Mutating a minibinder against a Ruminococcus DUF6985 protein

The target was a DUF6985 domain-containing protein from Ruminococcus.

Target sequence: MINSVFGELTYEYGWNGETTIDWFGKIINVNVVVSGEEDEEIDPLQCESYEKFKNAWNDIKESILESVLSYYIDLRKELGYDDDSNEDYPELSSIEEIKEKIALDSIVVPLSGIYDGRSIALAFNCEWDTENGLGIILVDEEIQDIGYQDIVF

Starting binder sequence: MIRFLMELLEDKQQEFMQLLEDLRRLADRDSDDEEGRKRNRRRRKRMKRRLKSHWRRIQFLMRLFFYYRRRRRRR

Predicted complex (target, then binder):
């Protein structure tokens, strides 16, 4: 299908497309997944969530990295790697180091009404855990949750 | 929507049960040296965190299931 907001979409467990986004001075291609059934129209509220996110991205991307850094520091403590030089879970102390360790893979547009507000979910790959990845839930362009990548699907 | 959520929930429950079995097998093994014990403790912590994450996801999917089941009755 072709949608005026998302462009060309192909159905495979949701509507799949792609977009470009600015990654700190570099234009990258990422996947877009719009949740829903094949025989249902995309909800206008999902279109609004996506558009508001795209417009806000450059304003919020640094705060997202700050939250990921805080999450990673806590993760290292939880897993028993704090103050330890480890190849898989190295000590990181800046958003510049986090930026080099993660890669945005997908922007997920959840069904409307699942969260208390407009939601976007971001799926990242990360070097410290290639199996579980990194997932972030945004509600009204603010971070609601950070965890493994599967929280977004 | 209800069918999709049921299938996704079943998949997550199967993954949860597999992780539990894997953790049980790891708990049955131990090492005589300190580095081996440290490595096993870290691996157990990672598996437990993965289990907790799966459990939270299952609970979320259960809430979605009942949310859409209620909406279906009102339609």
């Amino acid at each position: 299908m072709i949608n005026s907001v998302f462009g060309e979409l192909t159905y495979e467990y949701g509507w799949n497309g792609e977009t470009t986004i600015d990654w700190f001075g570099k234009i990258i291609n990422v996947n877009v997944v719009v949740s829903g059934e094949e025989d249902e129209e995309i909800d206008p509220l999902q279109c609004e969530s996506y558009e508001k996110f795209k417009n806000a991205w450059n304003d919020i991307k640094e705060s997202i990295l700050e939250s990921v850094l805080s999450y990673y520091i806590d993760l290292r403590k939880e897993l028993g790697y704090d103050d330890d030089s480890n190849e898989d879970y190295p000590e990181l102390s800046s958003i510049e180091e986090i930026k080099e360790k993660i890669a945005l893979d997908s922007i997920v547009v959840p069904l409307s009404g699942i969260y208390d507000g407009r939601s976007i979910a971001l799926a990242f790959n990360c070097e410290w855990d290639t199996e579980n990845g990194l997932g972030i839930i945004l509600v009204d362009e603010e971070i609601q949750d950070i965890g493994y990548q599967d929280i977004v699907f | 929507m209800i069918r999709f959520l049921m299938e996704l929930l079943e998949d997550k429950q199967q993954e949860f049960m597999q992780l539990l079995e894997d953790l049980r097998r790891l708990a049955d093994r131990d090492s005589d040296d300190e580095e081996g014990r440290k490595r096993n403790r870290r691996r157990r912590k990672r598996m437990k965190r993965r289990l907790k994450s799966h459990w939270r996801r299952i609970q979320f999917l259960m809430r979605l299931f009942f949310y859409y089941r209620r909406r279906r009755r009102r339609r």

All structures and outcomes here were computed, and none was measured in an experiment.

Round 1 changed the binder's D to S at position 33, R to E at 44 and R to F at 57. Together these were predicted to strongly disfavor binding. Only R57 had held the target steadily, hydrogen bonding to the backbone of I151 and F153, which a phenyl ring cannot do. The variant could not be placed reliably, so that explanation remained an inference.

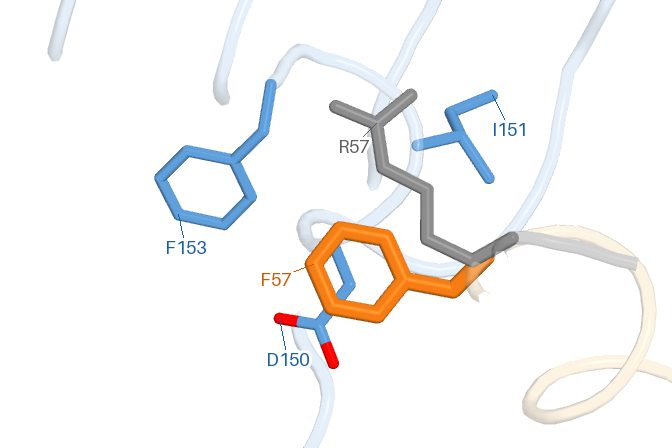
R to F at 57 near target D150, I151 and F153, with the old side chain gray, the new orange and target residues blue. Throughout, dashed lines are the polar contacts of just the one model drawn; the text follows the consensus of the predictions, so the two can differ.

Round 2 made R to D at 39 and R to Q at 42, and predicted binding went down. Binder R42 had formed a salt bridge with target D84, while R39 had no lasting contact. Losing positive charge near an acidic target may have mattered, but the variant's placement was uncertain.

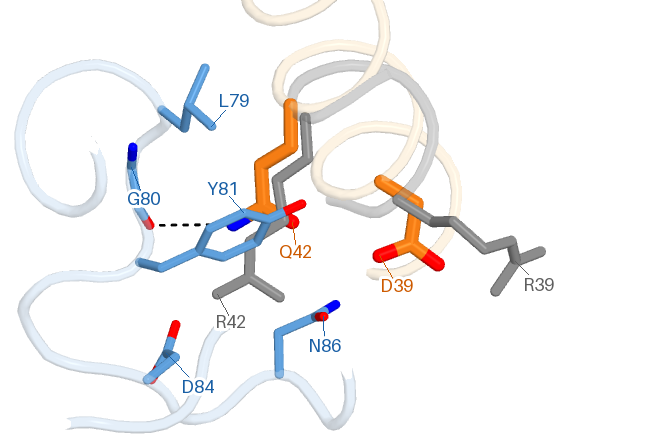
R to Q at 42 and R to D at 39, with target G80, Y81 and D84.

Round 3 combined F to K at 4, R to H at 50 and R to K at 57. Predicted affinity came out far behind the starting design's. Binder R50 had rested against target N132 and Y148. Lysine at 57 kept the charge but perhaps could not reproduce arginine's backbone hydrogen bonds. Again, no dependable complex emerged.

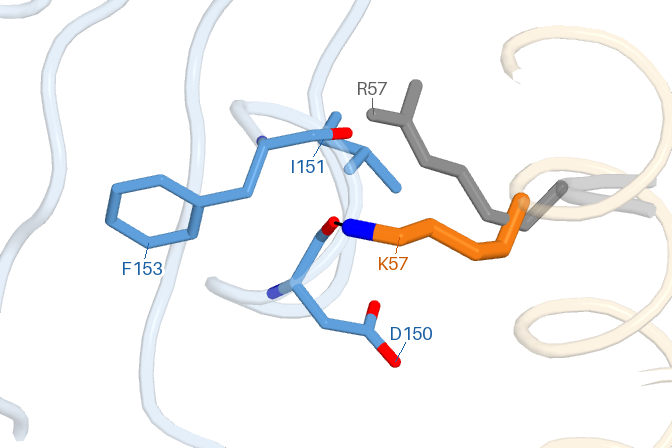
R to K at 57 beside target D150, I151 and F153.

Round 4, S to W at 53 and L to F at 64, was expected to leave the binder less able to bind. The original side chains had touched target Y148 and I114, respectively. Larger rings may have crowded these sites, though the model was too uncertain to show it.

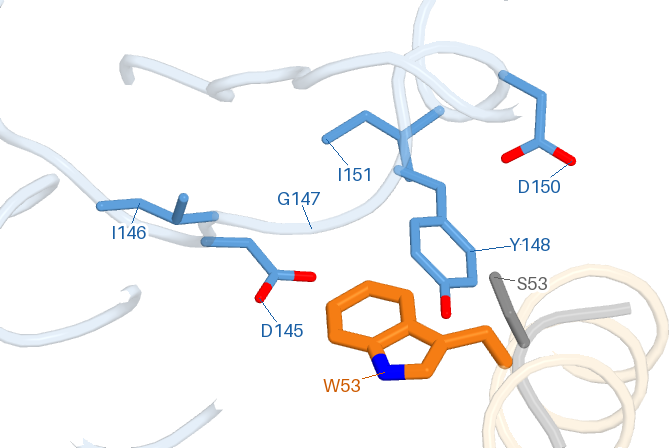
S to W at 53 near target Y148, D150 and I151.

Round 5 made L to I at 5, K to N at 45 and Y to F at 67, which together favored predicted binding. Position 5 stayed out of contact. Binder N45 still touched target L79 and added a hydrogen bond to its backbone. Where Y67 had only grazed target G113, F67 settled against L111, G113 and I114, a nonpolar patch plausibly suited to a ring without a hydroxyl. Binder R71 also reached L111. This variant became the current lead.

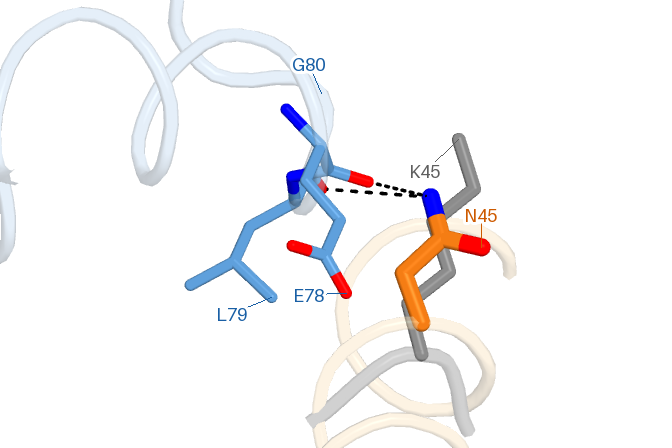
K to N at 45 beside target E78, L79 and G80.

Round 6 made R to Q at 42 and R to F at 63, and predicted binding went up. Binder Q42 kept the hydrogen bond to the target's G80 backbone but lost the salt bridges to D83 and D84, while binder K38 picked up D83. F63 replaced a hydrogen bond to the target's I114 backbone with nonpolar contact on that residue. Both mutations were kept, so Q42, also present in round 2, was acceptable in this setting.

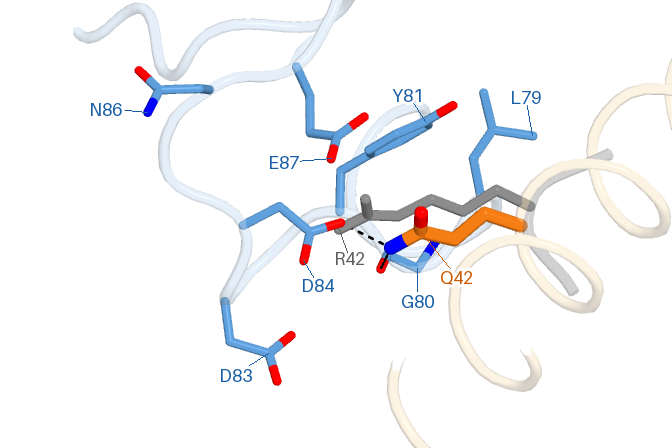
R to Q at 42 near target G80, Y81, D83 and D84.

Round 7 made I to E at 2 and R to K at 46. Predicted affinity came out ahead of the current lead's. Position 2 lost a faint contact with target E37. Binder K46 stayed against target L79, traded a hydrogen bond with Y81 for one with Y89, and gained a salt bridge to D129, suggesting that its compact charged tip suited this site. Binder Y68 also gained a hydrogen bond to the target's G36 backbone. Both mutations were carried forward.

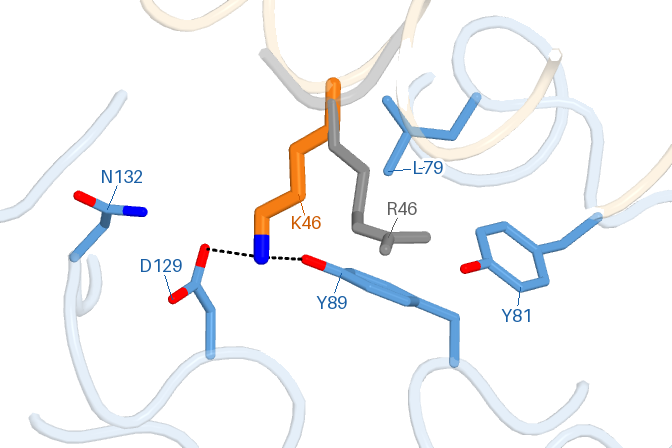
R to K at 46 among target L79, Y81, Y89 and D129.

Round 8 combined M to R at 1, F to L at 4 and F to W at 63, and was expected to leave the binder far less able to bind. Binder R1 formed a salt bridge with target E37 but lost methionine's backbone hydrogen bond there and its contact with Y13. L4 and W63 kept their target partners, Y13 and I114, while binder Y68 lost G36 and E37. The new charge pair apparently could not compensate, and the lead stood.

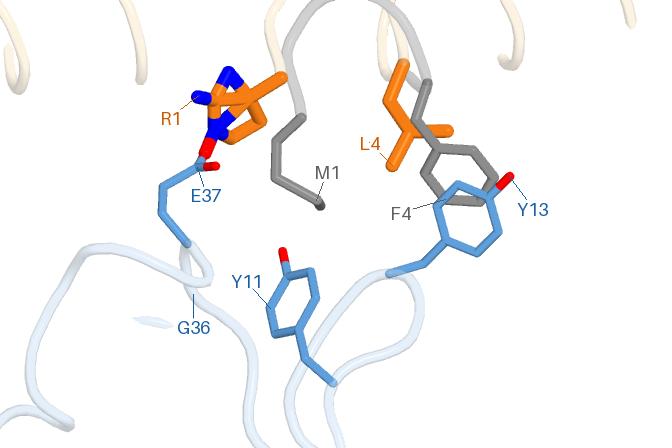
M to R at 1 and F to L at 4, near target Y13, G36 and E37.

Round 9, L to K at 8 and R to L at 29, was predicted to be binding-neutral. Neither position held the target before or after, and neither mutation was kept.

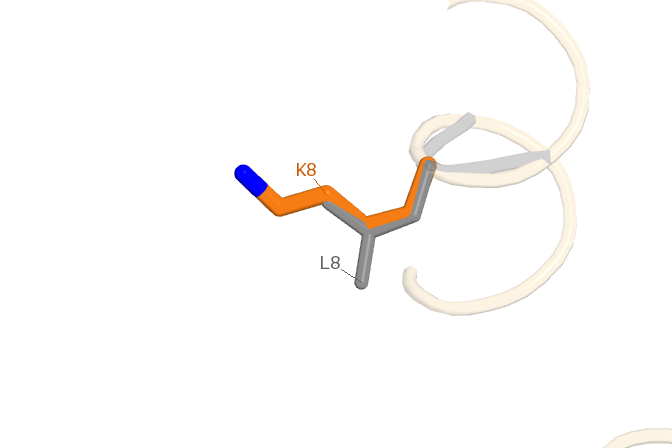
L to K at 8, with no target residue close enough to draw.

Round 10 made F to R at 4, D to S at 33 and S to A at 53, and predicted binding stayed put. Binder R4 still lay against target Y13, and position 33 remained out of contact. A53 touched target Y148 as serine had, suggesting the hydroxyl was dispensable. The lead was unchanged.

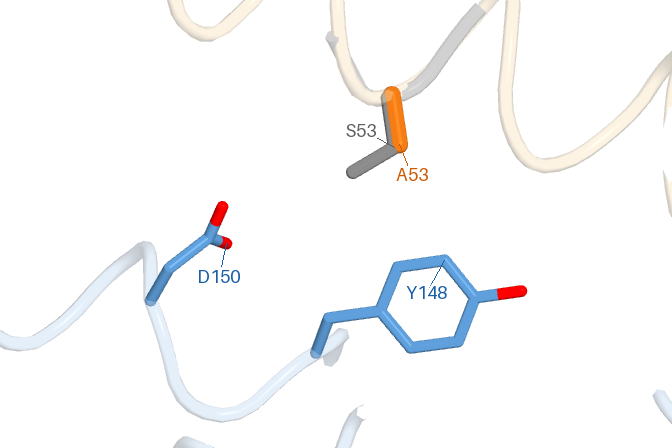
S to A at 53 beside target Y148 and D150.

Round 11 paired F to R at 4 with L to R at 51. Predicted affinity came out far behind the current lead's. R4 kept target Y13 and had been tolerated in round 10, so suspicion fell on position 51, although it had no steady target contact. A charge there may have disturbed the binder's own fold, since its K46 lost the salt bridge to target D129 and its Y68 lost the bond to G36.

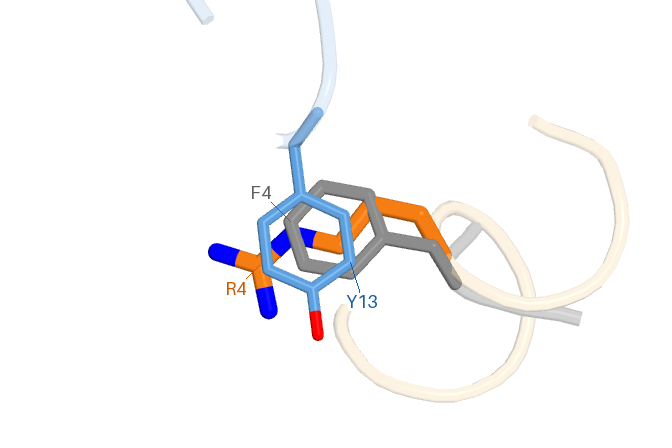
F to R at 4 beside target Y13.

Round 12, F to R at 4 with R to L at 49, was expected to leave the binder less able to bind. R4 again touched target Y13. Binder R49 had hydrogen bonded to target Y71, paired with E78 and lain against L75 and Y148. Leucine, shorter and uncharged, only brushed this site, the likeliest reason for the decline. Binder R57 and Y68 also lost contacts.

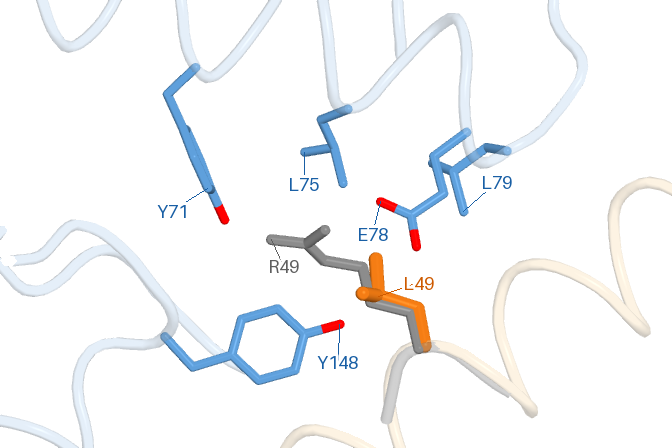
R to L at 49 among target Y71, L75, E78 and Y148.

Round 13, L to K at 8 with G to T at 36, was binding-neutral in the prediction. Neither binder position engaged the target steadily in either form, and the lead stayed.

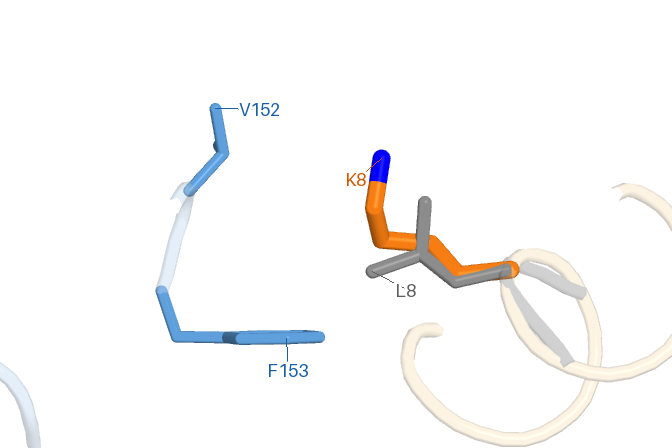
L to K at 8, with target V152 and F153.

Round 14 made Q to F at 42, F to A at 60 and R to L at 71, and predicted binding went down sharply. Binder F42 kept target Y81 but could not hydrogen bond to G80. A60 no longer reached target I114, and L71 lost the salt bridge to E40 and scarcely met L111. Any of these losses could have contributed.

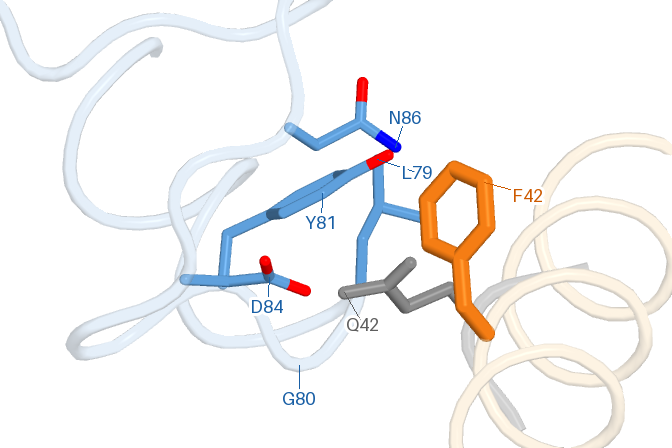
Q to F at 42 near target G80 and Y81.

Round 15 made F to M at 4 and L to I at 51. Predicted affinity came out behind the current lead's. Binder M4 kept target Y13, I51 stayed off the interface, and binder Y68 lost its bond to target G36. The contacts explained little, though both variants that replaced L51 had fared worse.

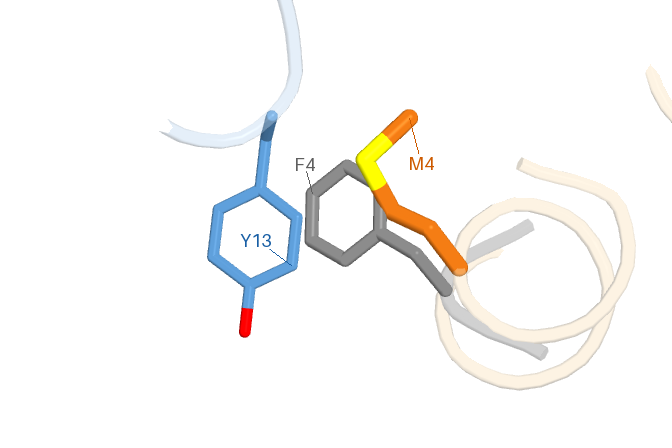
F to M at 4 beside target Y13.

Round 16, F to Y at 4 with Q to R at 42, was expected to leave the binder about as able to bind. Binder Y4 kept target Y13. R42 kept target G80 and Y81 and restored the salt bridge to D84, without evident benefit, so neither mutation was adopted.

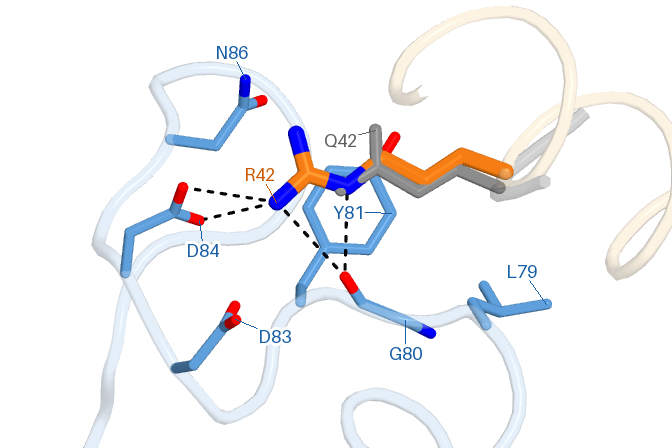
Q to R at 42 near target G80, Y81 and D84.

The best design was the lead from round 7, predicted to bind far better than the start, with a confidently modelled interface. It carried E2, I5, Q42, N45, K46, F63 and F67.

Final binder sequence: MERFIMELLEDKQQEFMQLLEDLRRLADRDSDDEEGRKRNRQRRNKMKRRLKSHWRRIQFLMFLFFFYRRRRRRR

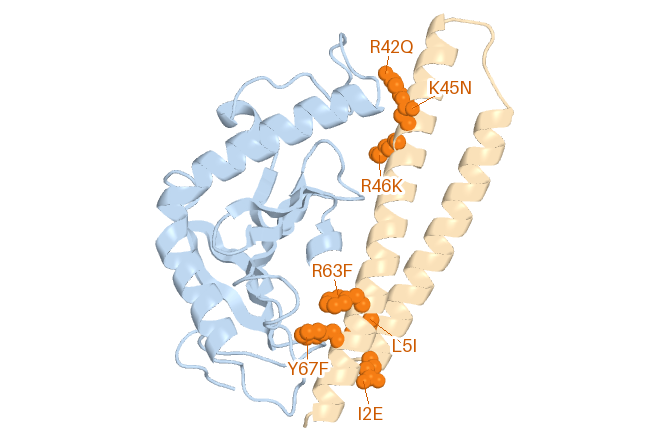
The final complex, target pale blue and binder pale orange, with side chains that differ from the start as orange spheres.

Although no mutation was tested alone, the predictions favored a long binder helix presenting two kinds of surface. One was polar: Q or R at 42 and N at 45 for the target's G80 and L79 backbone, K46 for target D129 and Y89, R49 for target E78 and Y71, and R57 for the backbone at the target's C-terminus. The other was hydrophobic: binder F60, F63, L64 and F67 over target L111 to I114, flanked by binder Y68 and R71 reaching target G36 and E40.

The predictions also favored a small residue at binder position 53 and keeping M1 and L51, while position 4 tolerated R or Y. They argued against replacing the arginines at 49 and 57, adding bulk at 53 and 64 together, or stripping hydrogen-bonding and nonpolar contacts from 42, 60 and 71 at once.